Minibinder variants against bacterial rebeccamycin O-methyltransferase

Target, rebeccamycin O-methyltransferase: MKLNPFEKKLVQHPLRFWLQNHVEARLLTSMMPKPMPSCERALEIGCGFGNGIQLIREHFGAGHITVIDIDTEMVAAAQSRWQARPQGIKGLSFSVADATRLPFADSQFDIVFDFAVFHHIPDWQTAIKEVERVIKPNGYFVVEDLYRAAICNPLSRRLFEHPQQHRFNHSELLTVMRKTGFKIVCDRNVFNLAGMVLAQKVSG

Starting binder, 65 residues: MVEQLRNVVDNATDSERTIIDTLFFALMFLREAEYLGISTSRIERLTKRFMRRHEPGARRALFGQ

The two are predicted to dock like this:
Amino acid sequence: MKLNPFEKKLVQHPLRFWLQNHVEARLLTSMMPKPMPSCERALEIGCGFGNGIQLIREHFGAGHITVIDIDTEMVAAAQSRWQARPQGIKGLSFSVADATRLPFADSQFDIVFDFAVFHHIPDWQTAIKEVERVIKPNGYFVVEDLYRAAICNPLSRRLFEHPQQHRFNHSELLTVMRKTGFKIVCDRNVFNLAGMVLAQKVSG
Amino acid sequence: MVEQLRNVVDNATDSERTIIDTLFFALMFLREAEYLGISTSRIERLTKRFMRRHEPGARRALFGQ
Repeated sequence: MKLNPFEKKLVQHPLRFWLQNHVEARLLTSMMPKPMPSCERALEIGCGFGNGIQLIREHFGAGHITVIDIDTEMVAAAQSRWQARPQGIKGLSFSVADATRLPFADSQFDIVFDFAVFHHIPDWQTAIKEVERVIKPNGYFVVEDLYRAAICNPLSRRLFEHPQQHRFNHSELLTVMRKTGFKIVCDRNVFNLAGMVLAQKVSG
Repeated sequence: MVEQLRNVVDNATDSERTIIDTLFFALMFLREAEYLGISTSRIERLTKRFMRRHEPGARRALFGQ
């Protein structure tokens, strides 16, 4: 049986990237204002293996993407994966960094992304303050994350074996963002288990 | 494309939104398993089963079809 071009594309992409390009990207871009503001300089906090770069570049149109992770091996792996591509690391910067002490000057980024990383950060409130500092006036903070109810339950403890302290829910996240200096442009609380937030730095 | 995508998500029925949210959770759990270095196989199998059962709804919500 011969697959048509669309079916071949689906077979060649793992489920993980299909969900990223057809679900995650559509949900996140749908939150953005019309017309979409410039996302020329982007920061991703907690890059892992670098999979989020593809979403930020292809769906938000960033010209330059800085990615960080506190794990030196993850940053090295992400950088190596992208170096192997035809464009190499053109328009990309990789750094090992602690989100509670970002190694960037004030007001450097048009947009900052959290792709399910802040629930791993014990002092997530200080990390939000640092994000606000490095975002340009009127720049955006895009958050998608897992909440306490999804992480701090018996099933999750058995599945992930992961620290249960210093977690947040949707209301706590929005409260801290507003206190820090963000306006909440759009938010979605999904069964109190996860959420998406678009916030804008107001001190422009 | 951005305007088309936004219109599809904004106009989704409650059933279509539930399907989209379920797939979003599947991605979030896949990200978590990858980050922690644990197997993604069970999450992948359950997600593929869900998609086979409900895929027309996800297509309408995501692609306007």

The site combines a helical stretch of the target, from L15 to L27, with strand residues including E144, L146, R188 and V190, and the histidines H119 and H120. Binder helix 2 supplies most of the starting contacts. Helix 3 lies along target L15, W18 and H22, and helix 1 reaches target R26 and S30.

All structures and outcomes here are computed predictions, plausible but untested by experiment. Each design adds one mutation to the incumbent, the best design so far, and is compared with it.

Design 1. L27M, in binder helix 2, leaves the ranking about the same. The leucine rests against target R16, L19 and E24, and methionine keeps all three while also reaching Q20. Elsewhere, binder L62 loses target H22. Either nonpolar side chain seems to fit this space, and the starting design remains the incumbent.

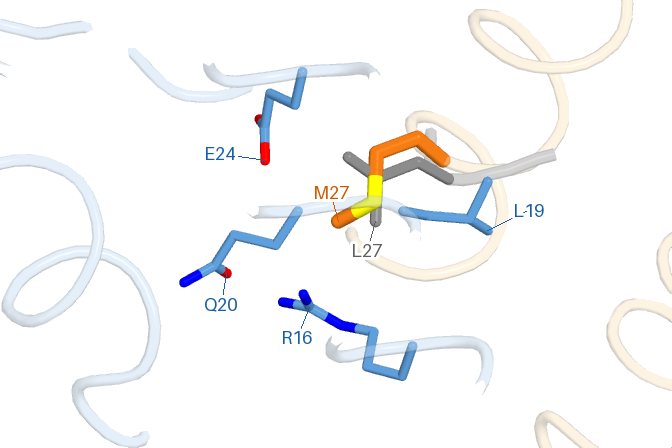
Binder L27M beside target R16, L19, Q20 and E24, with the old side chain in gray, the new one in orange and target residues in blue. In every panel, a dashed line is a polar contact in that particular model; the description keeps to bonds found in a majority of the models.

Design 2. E44I, in helix 3, ranks far worse and is dropped. The glutamate lies against target L15, which might seem a good partner for isoleucine, yet the mutant cannot be placed reliably on the target. The polar group may matter, or a β-branched side chain may suit the helix poorly.

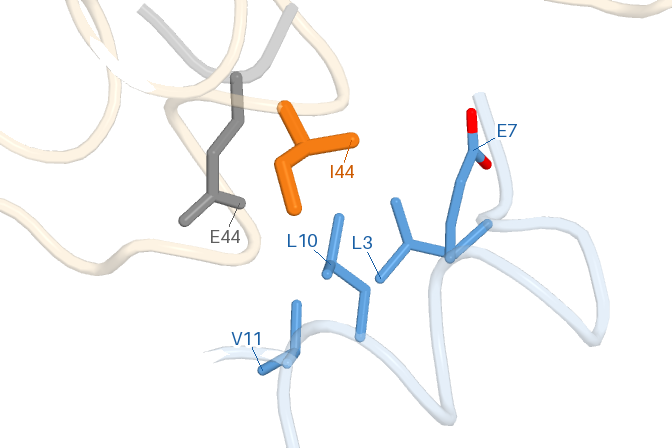
Binder E44I with target L3, E7, L10 and V11, the old binder superposed on the new pose.

Design 3. With L5Y in helix 1, predicted binding is essentially unchanged. Leucine contacts target R26, whereas the larger tyrosine lies against M31, M32, P33 and V185, and binder V9 picks up target R188. The broader nonpolar contact brings no evident advantage, so leucine stays.

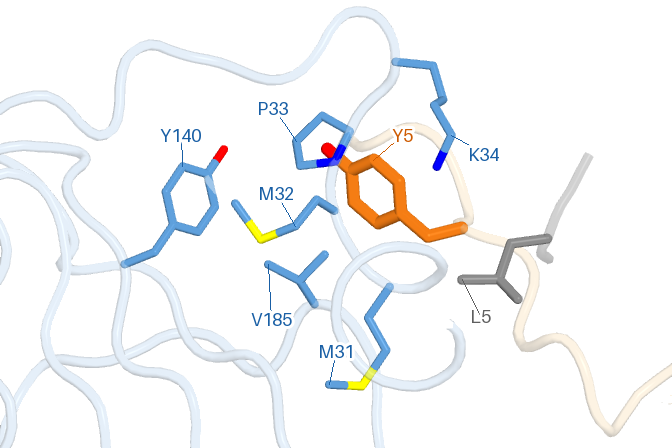
Binder L5Y with target M31, M32, P33, K34, Y140 and V185, the old binder superposed on the new pose.

Design 4. R31H, in helix 2, ranks level with the incumbent and is not kept. Arginine forms salt bridges with target E24 and E144 but sits near the positive charge of target R16. Histidine hydrogen-bonds to both glutamates and touches target F115 and A116. Relief from repulsion may offset the loss of the salt bridges.

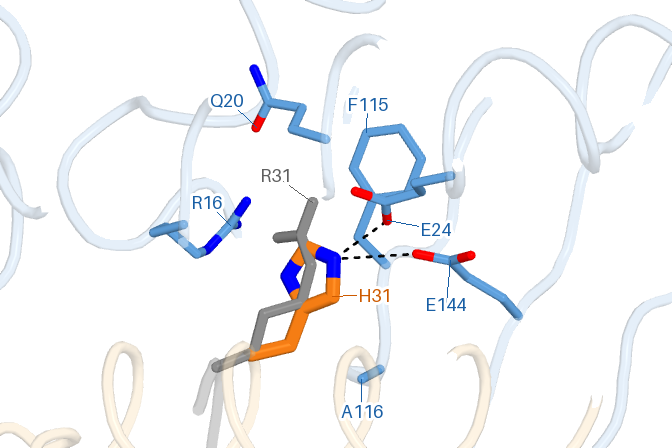
Binder R31H among target R16, Q20, E24, F115, A116 and E144.

Design 5. The helix 1 mutation R6H is computed to be neutral. Arginine touches target S30 and hydrogen-bonds to the backbone of M32, close to the like-charged K34. Histidine only grazes target S30 and M31, which suggests that the arginine contributes little on balance. The incumbent stands.

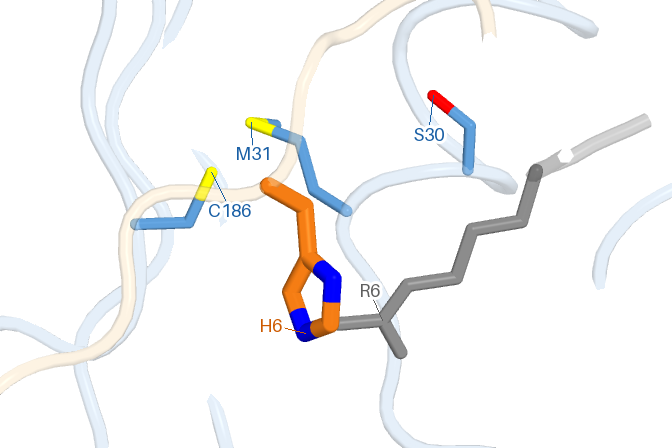
Binder R6H with target S30, M31 and C186, the old binder superposed on the new pose.

Design 6. N7G, also in helix 1, makes no real difference to the ranking. Asparagine has no consistent target partner, and glycine just brushes target S30. Binder L5 gains target M31, while binder L62 loses its packing against target H22 and R26. Glycine usually destabilizes helices, but no net cost shows here. Asparagine is retained.

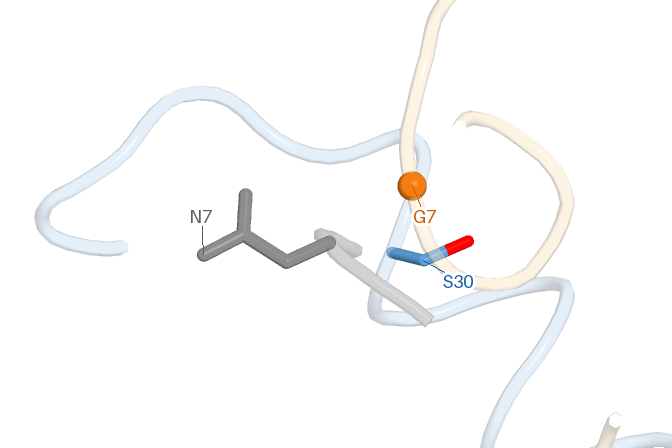
Binder N7G with target S30, the old binder superposed on the new pose.

Design 7. E44V, in helix 3, is predicted to bind far more weakly and is discarded. The glutamate sits against target L15, but with valine there is no dependable binding arrangement to inspect. Valine and isoleucine are both nonpolar and β-branched, so these designs cannot separate lost polarity from strain on the helix.

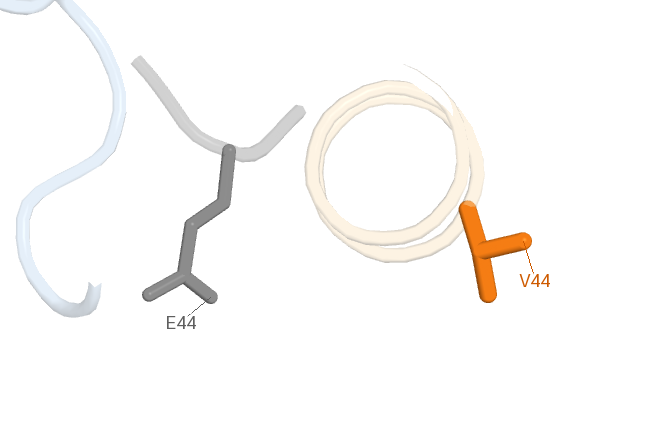
Binder E44V, the old binder superposed on the new pose, with no target residue near enough to draw.

Design 8. M51F, in helix 3, ranks about the same. The flexible methionine spans target L15 and W18, while phenylalanine contacts only W18. Pairing two aromatic side chains may make up for the lost contact, but it gives no net gain, and methionine stays.

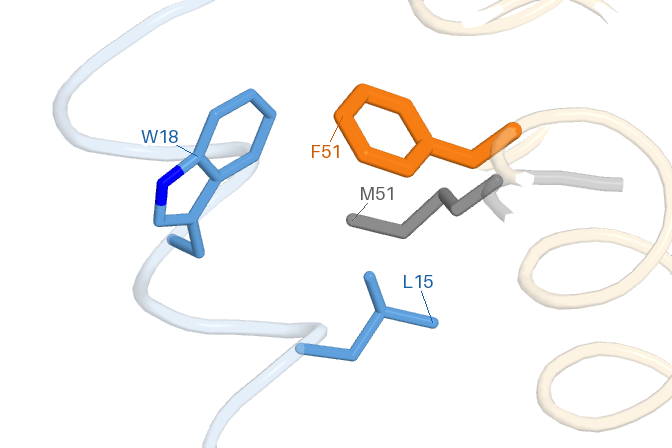
Binder M51F next to target L15 and W18.

Design 9. F29L, in helix 2, is predicted to bind more tightly and becomes the incumbent. Phenylalanine leans on target F160, whereas leucine has no persistent target contact in this design. Binder R6 gains target T29, and binder R31 no longer packs against target R16. These contacts do not readily explain the gain, though a smaller side chain may let the helix settle better.

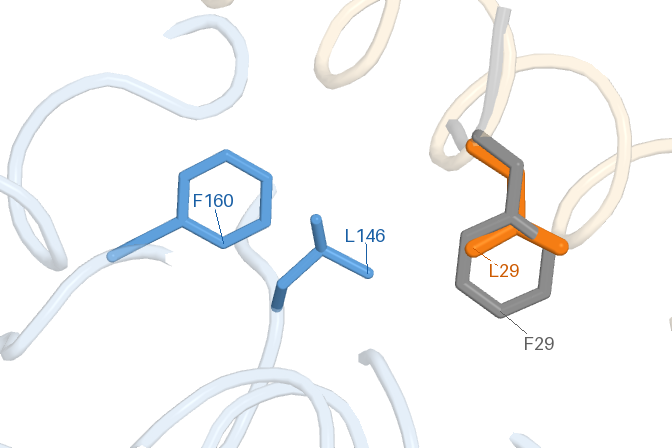
Binder F29L with target L146 and F160.

Design 10. L36P, at the end of helix 2, is computed to be strongly unfavorable and is rejected. Leucine lies against target F160, and the proline variant has no well-defined placement. Proline lacks a backbone NH and restricts backbone geometry, so it probably distorts the end of the main contact helix as well as removing the leucine.

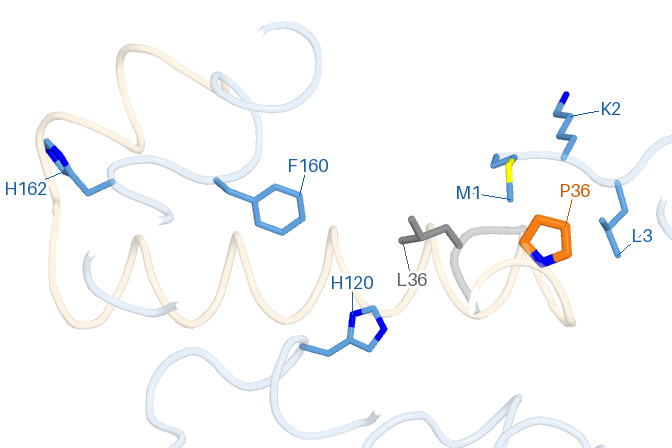
Binder L36P with target M1, K2, L3, H120, F160 and H162.

Design 11. R31A, in helix 2, leaves predicted binding about where it is. Alanine gives up the salt bridges to target E24 and E144 and the packing against F115 and A116, and merely skims target R16. As with histidine, losing the repulsion from R16 may compensate. Arginine stays, although it appears dispensable despite its extensive contacts.

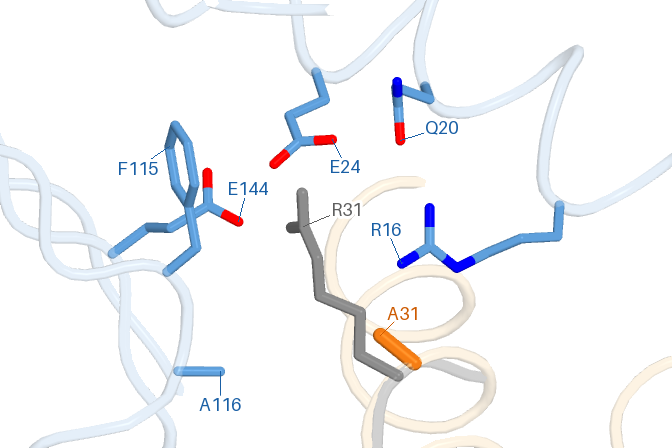
Binder R31A among target R16, Q20, E24, F115, A116 and E144.

Design 12. E16D, early in helix 2, ranks better and is carried forward with F29L. Neither acid has a steady target contact, and the changes appear in helix 1. Binder Q4 gains a hydrogen bond to the backbone of target A149 and touches L193, and binder V8 meets target F191. Binder L5 leaves target R26, and binder R6 leaves target T29 and S30. The shorter acid may act indirectly, by altering how helix 1 sits.

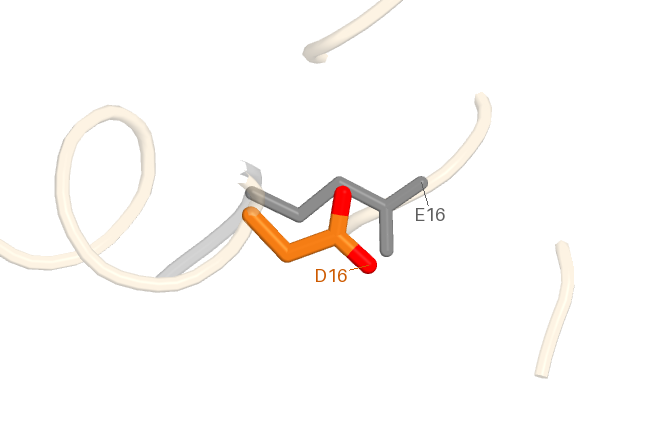
Binder E16D, with no target residue close enough to show.

Design 13. R17D, a charge reversal in helix 2, ranks on a par with the incumbent. Arginine lies against target R188 despite their like charges and hydrogen-bonds to the backbone of N189. Aspartate trades these for a salt bridge with R188, while binder Y35 loses its hydrogen bond to target D69. The gains and losses seem to cancel, and arginine remains.

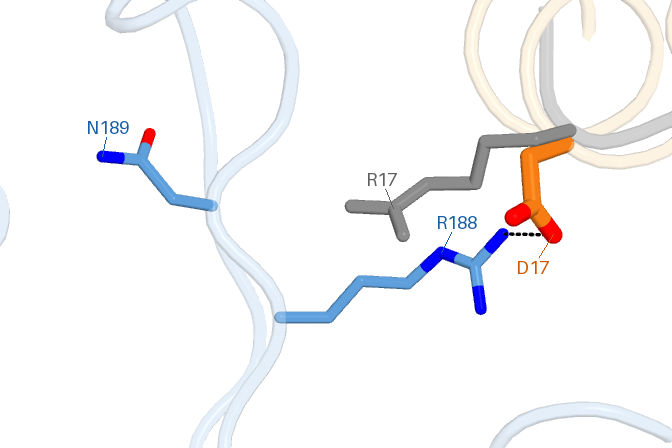
Binder R17D beside target R188 and N189.

Design 14. A58I, in helix 3, is computed to be favorable and joins the incumbent. Alanine makes no lasting contact with the target, while isoleucine just reaches target W18. Binder M51 regains target L15, and binder L27 loses target R16. The direct contact is light, so the added bulk may help mainly by adjusting how helix 3 lies.

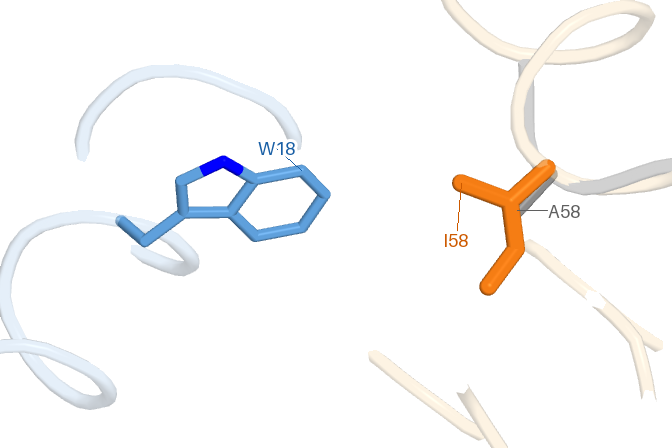
Binder A58I near target W18.

Design 15. D21L, in helix 2, is predicted to bind more weakly and is not kept. Leucine preserves the contacts with target V190 and F191 but cannot form the aspartate's salt bridge with R188. Binder R17 also loses its hold on target R188 and the N189 backbone. The acid probably organizes this patch by offsetting the charge of the two arginines.

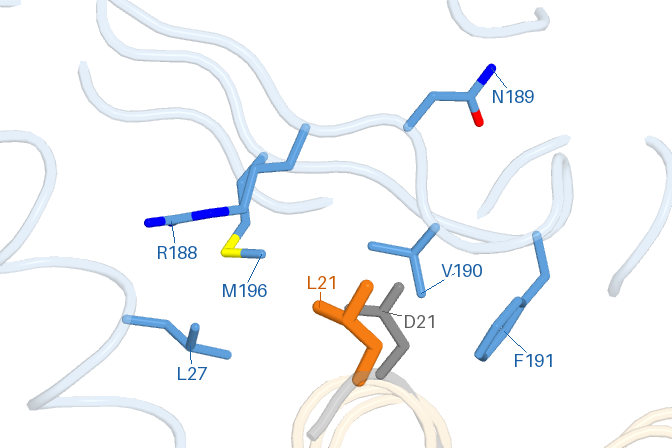
Binder D21L with target L27, R188, N189, V190, F191 and M196.

The best overall is design 14, which carries F29L, E16D and A58I. It ranks far better than the start, and its interface is predicted with confidence.

Final binder: MVEQLRNVVDNATDSDRTIIDTLFFALMLLREAEYLGISTSRIERLTKRFMRRHEPGIRRALFGQ

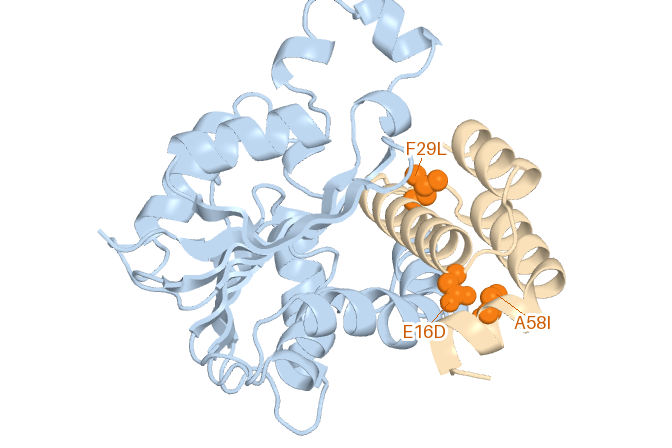
The final complex, with the target in pale blue, the binder in pale orange and the side chains from E16D, F29L and A58I as orange spheres.

The predictions favor a binder whose helix 2 presents a broad nonpolar face. Binder I20, L23, F24 and L27 cover target L19, V23 and L27, while binder F25, M28 and, in the final model, L29 gather around target L146. Polar side chains complete the face: binder D21 pairs with target R188, E32 with target H119 and H120, E34 with target R16, and Y35 with target D69. On helix 3, binder T40 and E44 hydrogen-bond to target H13, and binder M51, L62 and F63 surround target W18. Most of these positions are never varied, so their roles rest on modelled contacts alone.

Among the binder positions that are varied, the predictions favor aspartate at 21, glutamate at 44, leucine over phenylalanine at 29, the shorter acid at 16 and isoleucine over alanine at 58. The last three gains come with little or no direct contact, so positions at the margins deserve attention. Positions 5, 6, 7, 17, 27, 31 and 51 tolerate the replacements tried without improving. The changes to avoid are β-branched nonpolar residues at 44, proline at 36 and, less severely, leucine in place of the acid at 21.